# Reshaping a helical minibinder against a YkgJ family protein

How do you get a grip on a surface ringed with carboxylates? Charged groups are comfortable in water, and a binder that covers them must offer something in return while also fitting the aromatic and nonpolar groups between them. That was the problem posed by this site on a YkgJ family cysteine cluster protein from Actinomycetota.

The target sequence, possibly one domain of the protein: MRALTEPELDRAEARLLRVVDGAMADVAGRAGAWLVCGPGCTRCCHTLFPITPLDARRLQRGLAETRRDDPHRARGIEARARDAAKTLTDGLPVGSDGRRLVQDEARLDAFFQRHDGLACPVLNPATGRCDLYAWRPIACRTYGPPLRFADERTEACDLCFDGAPPEAVEGCRIDPDPDGLEQALLLRMGIEEDATWDTLIALALIADPASDGR

The starting binder, 73 residues long: MFSRRFLRRLYFEYYDLLIFYGDSIRSEERRRLREDFRAVKEAARRGDPEGAREAARRFLDDLYDVLRRARRR

This is the structural model for those sequences.
């Protein structure tokens, strides 16, 4: 399987986001006020979680565009990302590249527990908004509604659907990527379903090739 | 097959509960959730998708039971 060119990867990424964001827009229309997700909601910005290399690439592109269009905002993101990455070095279970999480359950458990409550570096504490909202990881786009993952299900965000009848909640269950576009694209990038390929938002943002001075 | 996408969501669910409801979680509930989540991760790592799915269902059942109890306090 040949590697995708950058333009091919960009087109596939755009298709993935159109599908995910389209599913989210559709469920938002059905749920109305029951789904409280939006730019001002920060519930999921306080949870440390792994992201994919595709998520990392998306964030890096967003940061690069922000440097051009709003340099002040970009400097804020970069400062917070450096501070978060410095904090995260304690117990960081990464391989030789310093970025991809390794599959060692004891180290992962200790690491995530040590750093629980660390706010996302892209959350702007002055505005209460995500500074890279349009470039969010897939997880951040899809947290609110009840989800379907083939045969598995998760419940809605507990800030959502307060007082809603069960059938209304169930009517809003979605699989935002039913054709598996994200996984297919990761495989085309040479990334198998393996925890050693995941990373963290702060690590992605300090690894931007443009900031490497080349 | 047990998807990495679903596992990433489980990380999110677990730590979100601990962050926003941690003070309301009982010691035995916390131990149980930790054991449940470890079982998911270990089954997934050893290539046992049926075991990982079964562990994940137990984990989510326990997690949502704790969440419902903690929210009412």
């Amino acid at each position: 399987m040949r590697a995708l060119t950058e333009p091919e990867l960009d087109r596939a990424e755009a298709r993935l986001l159109r599908v995910v964001d389209g599913a989210m827009a559709d469920v938002a229309g059905r749920a109305g006020a029951w789904l409280v997700c939006g730019p001002g909601c920060t519930r999921c910005c306080h949870t440390l979680f792994p992201i994919t290399p595709l998520d990392a690439r998306r964030l890096q592109r967003g940061l690069a565009e922000t440097r051009r269009d709003d340099p002040h905002r970009a400097r804020g993101i970069e400062a917070r990302a450096r501070d978060a990455a410095k904090t995260l070095t304690d117990g960081l279970p990464v391989g030789s590249d310093g970025r991809r999480l390794v599959q060692d359950e004891a180290r992962l458990d200790a690491f995530f527990q040590r750093h629980d409550g660390l706010a996302c570096p892209v959350l702007n504490p002055a505005t209460g908004r995500c500074d890279l909202y349009a470039w969010r990881p897939i997880a951040c786009r899809t947290y609110g509604p009840p989800l379907r993952f083939a045969d598995e299900r998760t419940e809605a965000c507990d800030l959502c659907f307060d007082g809603a009848p069960p059938e209304a909640v169930e009517g809003c269950r979605i699989d935002p990527d039913p054709d598996g576009l994200e996984q297919a694209l990761l495989l085309r990038m040479g990334i198998e379903e393996d925890a050693t390929w995941d990373t963290l938002i702060a690590l992605a943002l300090i690894a931007d090739p443009a900031s490497d001075g080349r | 097959m047990f998807s990495r996408r679903f596992l990433r969501r489980l990380y999110f669910e677990y730590y979100d509960l601990l962050i926003f409801y941690g003070d309301s979680i009982r010691s035995e509930e916390r131990r149980r959730l930790r054991e449940d989540f470890r079982a998911v991760k270990e089954a997934a790592r050893r290539g046992d998708p049926e075991g990982a799915r079964e562990a994940a269902r137990r984990f989510l059942d326990d997690l949502y039971d704790v969440l419902r109890r903690a929210r009412r306090r």

Every structure and outcome here was computed, with binding judged from predicted complexes rather than measured.

The binder began with its first helix laid across the site and its third along an acidic edge. In each round, a script made one or more substitutions in the best design so far, which I'll call the parent sequence.

## Round 1: F2L

With F2L, predicted binding went up. Binder Phe2, in the opening loop, had only grazed target Glu193. Leucine settled against target Glu152 instead, while binder Arg53 lost its contact there. The smaller side chain probably fitted more easily along the glutamate's carbon stem. Leu2 was carried forward.

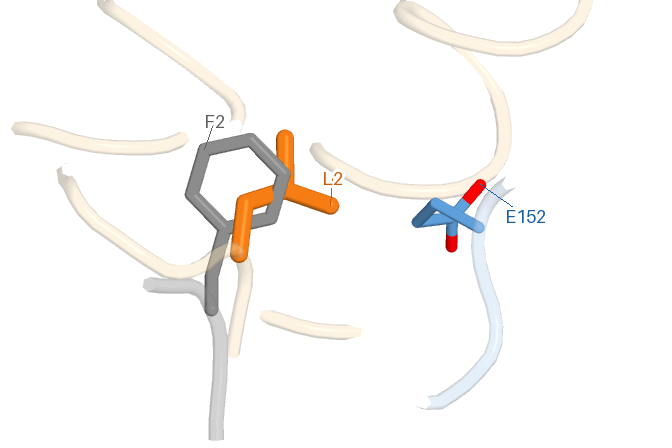
F2L beside target Glu152, with the old side chain gray, the new one orange and the target's residues blue. Each close-up shows one of several predicted models, with close polar atoms joined by dashes; the discussion ignores those that don't recur across predictions.

## Round 2: F6V+F12R+F20Y+R45N

The predicted outcome for F6V+F12R+F20Y+R45N was a large loss. In the binder's first helix, Phe6 had rested on target Phe149 and Glu152, Phe12 on Cys44, Thr47, Phe49, Ala139 and Tyr143, and Phe20 on Arg43 and His46. Binder Arg45, in the second helix, had hydrogen-bonded to the target's Gln103 backbone.

The variant could not be placed reliably. Putting a charge into Phe12's largely nonpolar pocket was a plausible cause, but no substitution was isolated. The parent sequence stayed.

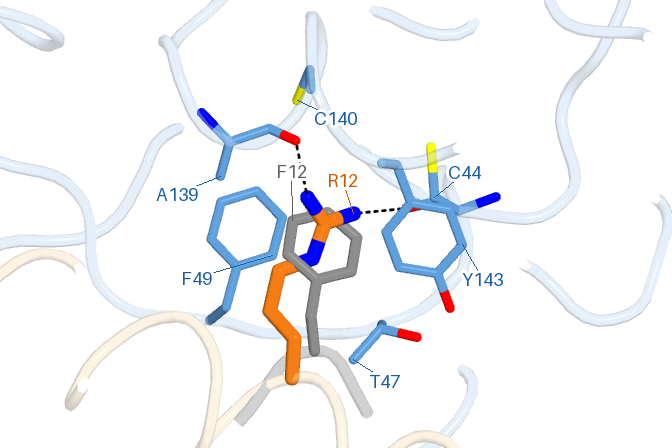
F12R with target Cys44, Thr47, Phe49 and Tyr143.

## Round 3: R38Q

Computationally, the binder carrying R38Q bound comparably to the parent sequence, which was retained. Arginine and glutamine at this second-helix position both merely brushed target Glu105 and Asp109. The positive charge apparently contributed little from the fringe.

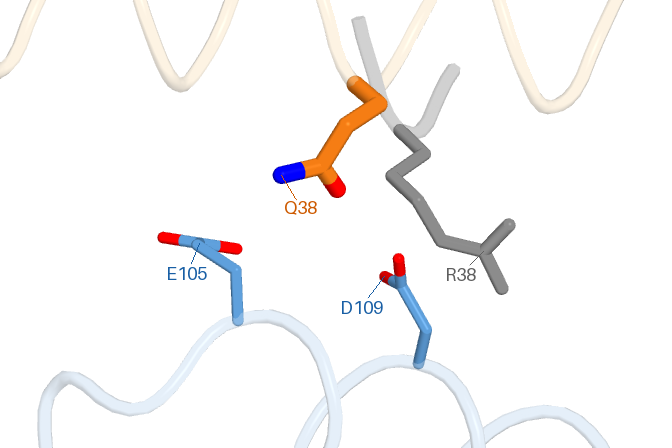
R38Q near target Glu105 and Asp109.

## Round 4: E13K+R45H+Y64F+R71Q

Making E13K+R45H+Y64F+R71Q sent predicted binding sharply down. Binder Lys13, in the first helix, gained hydrogen bonds to the backbone of target Glu155 and Ala156, where glutamate had made only glancing contact. But binder His45 lost the bond to target Gln103, and Phe64, in the third helix, lost tyrosine's packing and backbone bond at target Glu155. Binder Gln71 gave up arginine's interactions with target Asp158 and Asp162, keeping just a light touch on the former. The blame could not be divided, and none was kept.

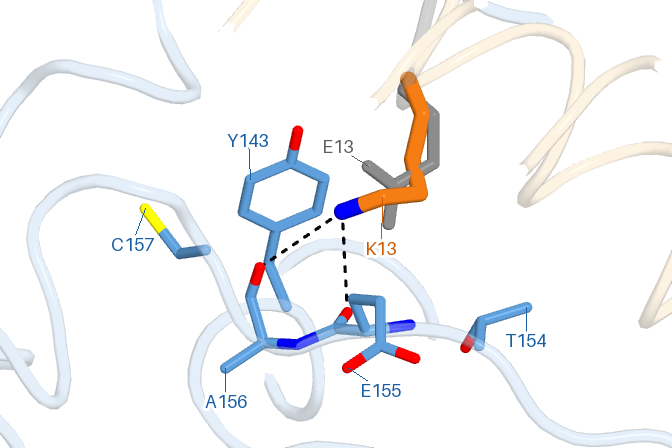
E13K with target Tyr143, Thr154, Glu155 and Ala156.

## Round 5: Y21R

For Y21R, the modelled result was a loss, leaving the parent sequence in place. Binder Tyr21, in the first helix, had leaned on target Asp158 and hydrogen-bonded to it. Arginine made a salt bridge there, but also approached target Arg43. That repulsion, with the lost ring packing, may have outweighed the new ion pair.

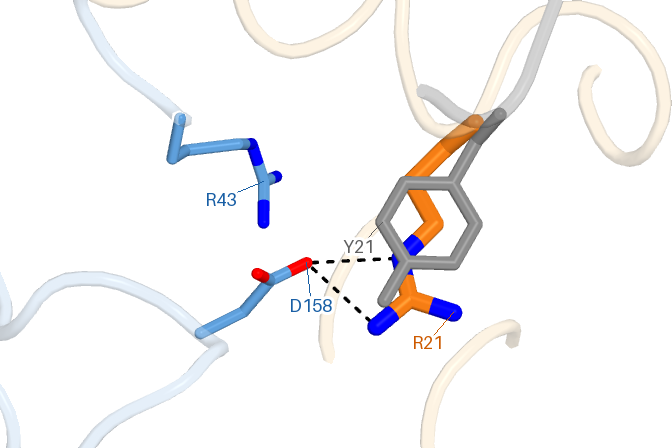
Y21R with target Arg43 and Asp158.

## Round 6: Y21F

Y21F was computed to bind about as well as the parent sequence. Phenylalanine preserved the packing against target Asp158 without the hydrogen bond. Taken with the arginine result, this suggested that the neutral ring mattered more than its hydroxyl. Binder Tyr21 stayed.

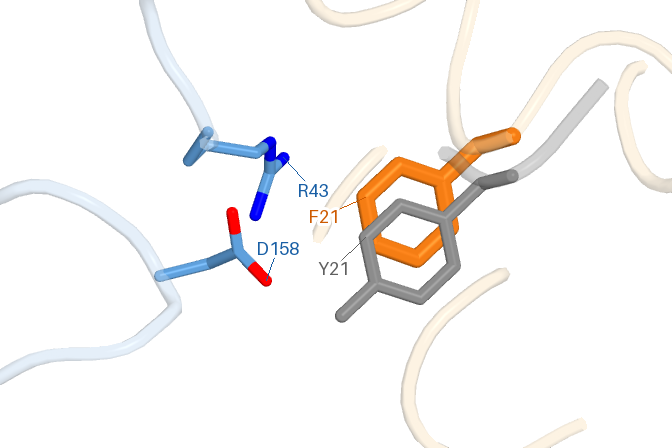
Y21F with target Arg43 and Asp158.

## Round 7: R5K

With R5K, predicted binding stayed put. Both side chains lay against target Phe149 from the binder's first helix, and lysine traded arginine's salt bridge with target Asp175 for bridges to Asp177 and Glu182. With several carboxylates in reach, either long cation seemed to serve. Binder Arg5 remained.

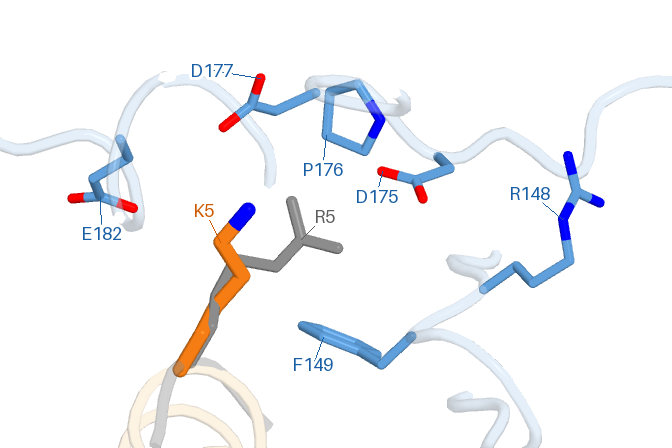
R5K among target Phe149, Asp175, Asp177 and Glu182.

## Round 8: F6P

The predicted outcome for F6P was a large loss, with no trustworthy docked arrangement. Proline removed the ring that had covered target Phe149 and Glu152. It also lacks the backbone NH used in helical hydrogen bonding, so lost packing, a distorted first helix, or both could have been responsible. Binder Phe6 stayed.

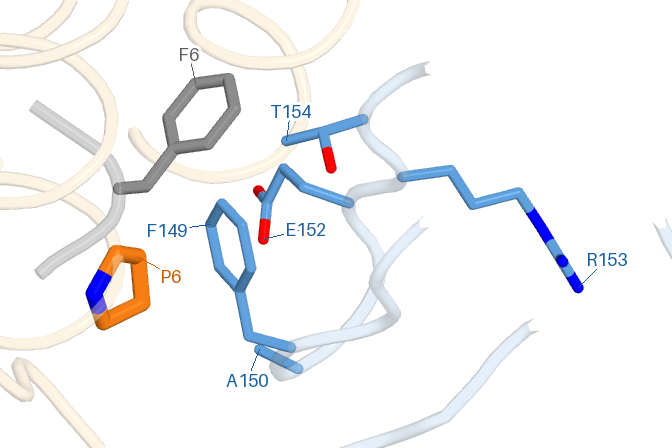
F6P with target Phe149 and Glu152.

## Round 9: R71L

Computationally, the binder carrying R71L compared favorably with the parent sequence and replaced it. Binder Arg71, late in the third helix, had formed salt bridges with target Asp158 and Asp162, plus packing and a backbone hydrogen bond at Asp158. Leucine only skimmed Asp158.

The contacts did not explain this gain. Exposed salt bridges can be worth little, and that may have been so here.

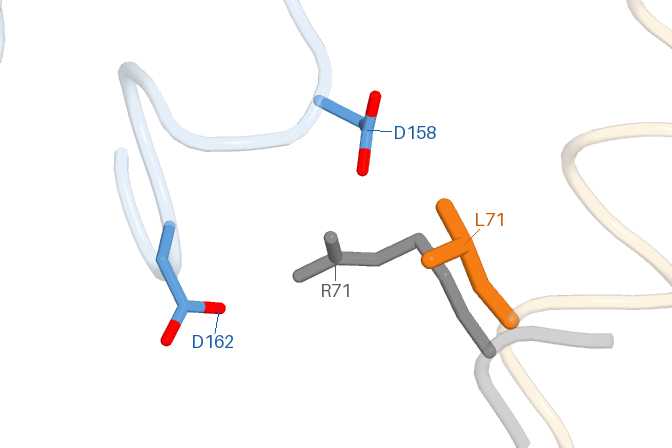
R71L near target Asp158 and Asp162.

## Round 10: I19H+R26P+P49S+R69E

Making I19H+R26P+P49S+R69E raised predicted binding, and all four joined the parent sequence. Binder Ile19, in the first helix, had sat against target Thr47, Asp116 and Gly117. Histidine exchanged the Thr47 contact for His46, kept the others, and hydrogen-bonded to Asp116. A polar ring plausibly suited this polar rim.

Binder position 26, in a loop, and positions 49 and 69, in the third helix, had no lasting target contacts before or after. They could still have influenced the fold or overall charge, so histidine could not take sole credit.

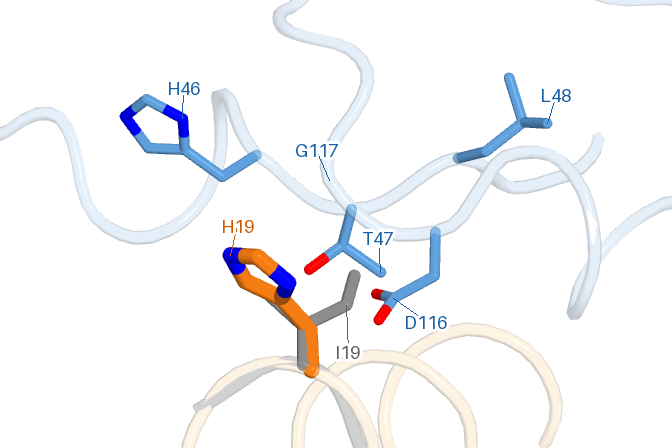
I19H with target His46, Thr47, Asp116 and Gly117.

## Round 11: L2K

For L2K, the modelled result was a loss, and binder Leu2 stayed. Lysine left target Glu152 and only grazed Glu193, much as the original phenylalanine had. Despite the acidic neighbors, no salt bridge formed. A snug fit apparently counted for more here than opposite charge.

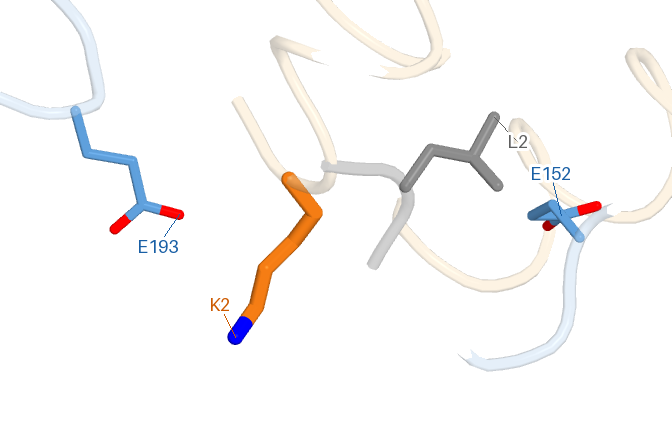
L2K with target Glu152 and Glu193.

## Round 12: R8Q

R8Q was computed to bind comparably to the parent sequence, which was kept. Binder Arg8, in the first helix, had contacted target Thr52 and formed a salt bridge with Asp198. Glutamine turned to target Pro50, touching its ring and hydrogen-bonding to its backbone, while binder Arg4 picked up Thr52. The new contacts seemed to offset the old.

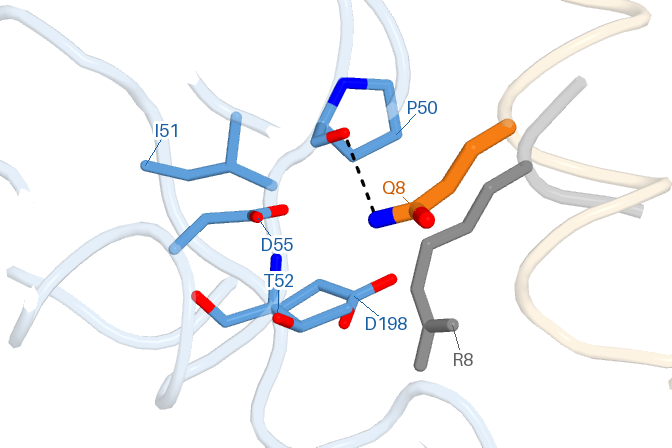
R8Q with target Pro50, Thr52 and Asp198.

## Round 13: R5K+F6V+Y14T+L60F

With R5K+F6V+Y14T+L60F, predicted binding fell steeply, and no convincing complex emerged. Binder Arg5 and Phe6 had both engaged target Phe149. Binder Tyr14, in the first helix, had brushed target Asp109 and Gln113, and Leu60, in the third, had brushed Arg153 and Thr154.

R5K alone had been tolerated earlier. F6V had now appeared twice in variants that could not be placed, which made it a suspect, although the changes at 14 and 60 could have disturbed the binder's fold. The parent sequence stayed.

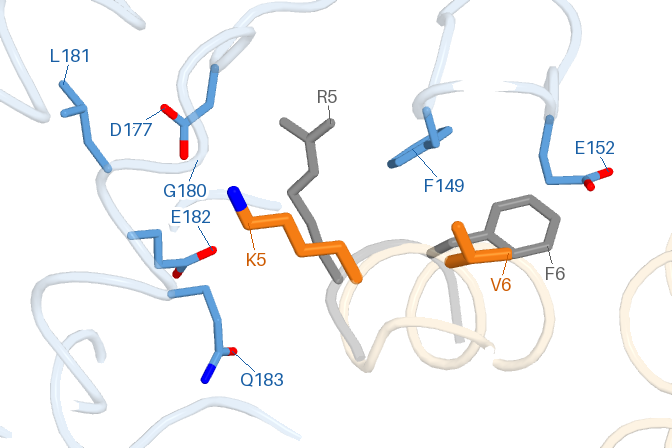
R5K and F6V near target Phe149, Glu152, Asp177 and Glu182, with the variant laid onto the earlier design's pose.

## Round 14: L2P

The predicted outcome for L2P was a wash, so binder Leu2 remained. Proline preserved the contact with target Glu152, although binder Tyr15, Asp16 and His19 lost hydrogen bonds farther along. A compact nonpolar residue seemed sufficient, and this loop, unlike position 6, had no helix for proline to disrupt.

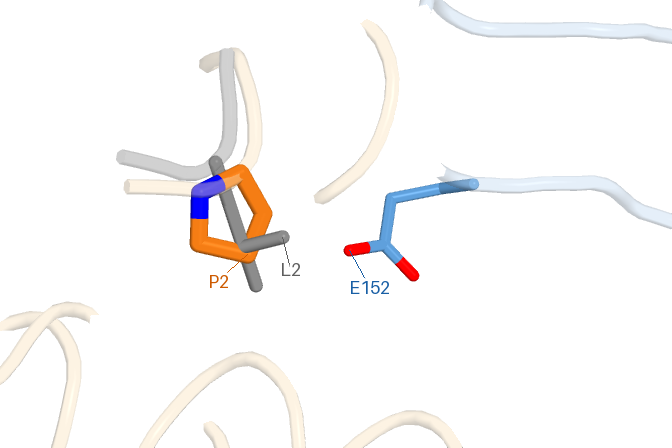
L2P beside target Glu152.

## Round 15: Y64D

Computationally, the binder carrying Y64D compared unfavorably with the parent sequence and was dropped. Binder Tyr64 had lain along target Thr154 and Glu155, hydrogen-bonding to the latter's backbone. Aspartate hardly reached Glu155 and brought negative charge toward an acidic edge. Since phenylalanine had also lost contact in round 4, both tyrosine's reach and its hydroxyl may have mattered.

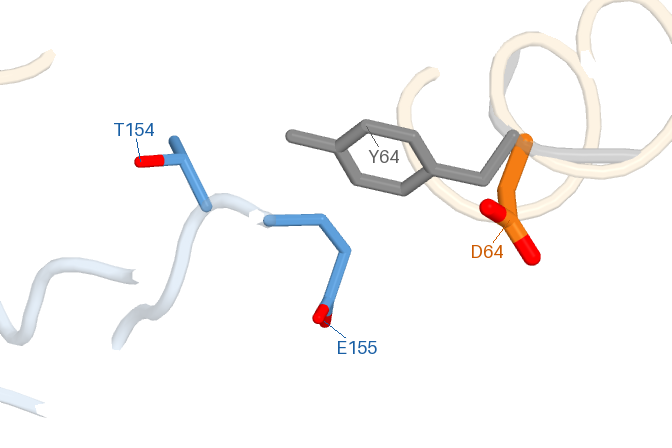
Y64D with target Thr154 and Glu155.

## Round 16: L2V+F6Y+R9Y+F20W

Making L2V+F6Y+R9Y+F20W drove predicted binding far down. Binder Val2 scarcely reached target Glu152. Binder Tyr6 and Trp20 kept their predecessors' contacts and added hydrogen bonds to the target backbone at Arg153 and Arg43, respectively.

Binder Arg9, in the first helix, had bonded to the backbone of target Thr142 and Tyr143 while lying against Tyr143 and Phe149. Tyrosine kept Phe149, bonded to Thr142 and reached Ala139 and Leu147, but lost Tyr143. Binder His19 also let go of target Asp116. Losing arginine's backbone grip may have been costly, but it was never tested alone. Nothing was carried forward.

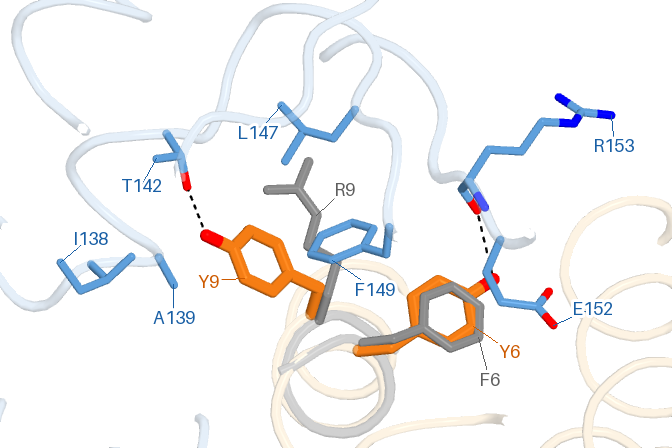
R9Y and F6Y with target Thr142, Leu147, Phe149, Glu152 and Arg153.

## Round 17: Y15S

For Y15S, the modelled result was essentially no change. Binder Tyr15, in the first helix, had rested on target Phe112 and hydrogen-bonded to Asp109. Serine instead met target Thr47 and Leu48, bonding to the Leu48 backbone, as neighboring contacts shifted. That exchange perhaps compensated for the missing ring. The parent sequence kept tyrosine.

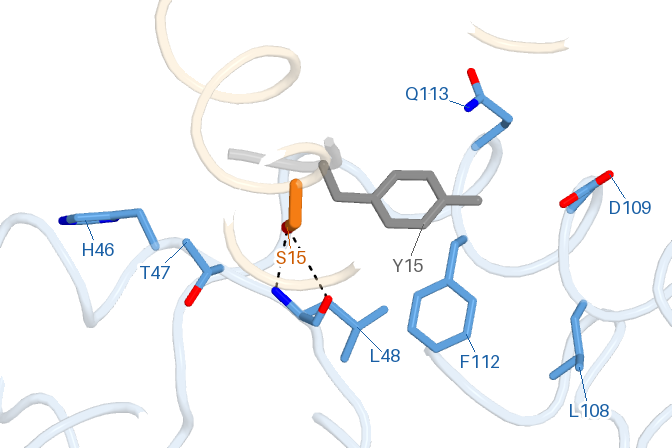
Y15S with target Thr47, Leu48, Asp109 and Phe112.

## Round 18: R34Q

R34Q was computed to bind much like the parent sequence and was not adopted. Binder Arg34, in the second helix, had skimmed target Asp109 and Gln113. Glutamine skimmed only Gln113, and binder Lys41 gained a salt bridge to Asp109. As at position 38, the peripheral charge looked dispensable.

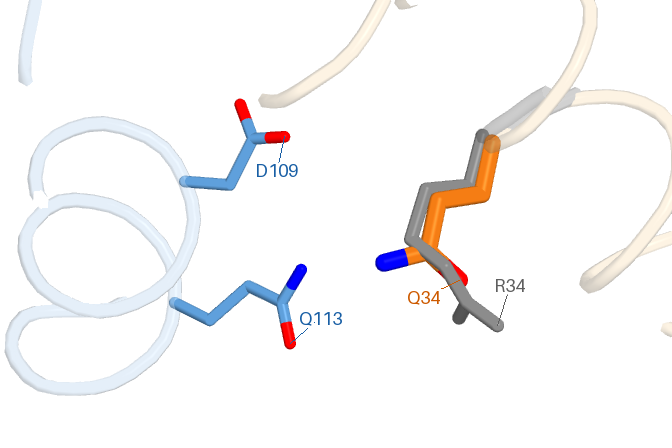
R34Q near target Asp109 and Gln113.

## What this target wants from a binder

The best design came from round 10 and carried F2L+I19H+R26P+P49S+R69E+R71L. It was predicted to bind far better than the start, with a confidently modelled interface.

Its sequence: MLSRRFLRRLYFEYYDLLHFYGDSIPSEERRRLREDFRAVKEAARRGDSEGAREAARRFLDDLYDVLREALRR

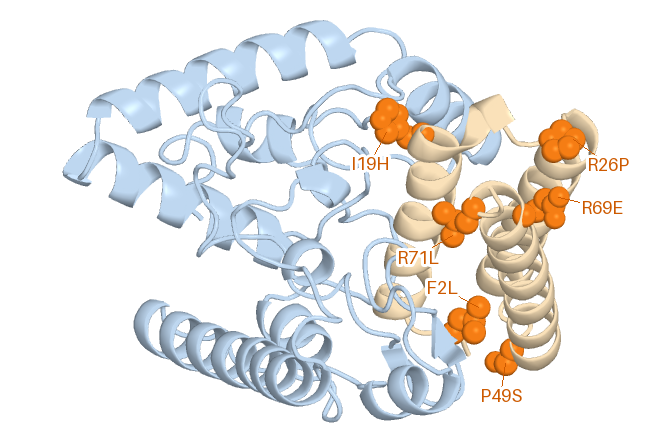
The whole final complex, with the target pale blue, the binder pale orange and the side chains that differ from the start as orange spheres.

The predictions favored a first helix rich in aromatic rings: binder Phe6 against target Phe149, Phe12 among Cys44, Thr47, Phe49 and Tyr143, and Phe20 against Arg43 and His46. Binder Arg9 gripped the target backbone at Thr142 and Tyr143. Support for Arg9, Phe12 and Phe20 came only from contacts and combined substitutions. Binder Arg4 paired with target Asp198, Tyr11 met Pro50 and Phe112, and Asp16 paired with Arg43, though these were never varied.

Around that center, the models preferred leucine or proline at binder position 2, a neutral aromatic ring at 21, tyrosine at 64 and leucine over arginine at 71. Histidine at 19 was favored as part of a group. Position 5 accepted either long cation, 8, 34 and 38 accepted glutamine, and 15 accepted serine.

The predictions argued against proline at binder position 6, aspartate at 64, and positive charge at 2 or 21. Acidic as this site was, extra salt bridges were a poor guide to predicted binding, and side chains that fitted their immediate neighbors were generally the better bet.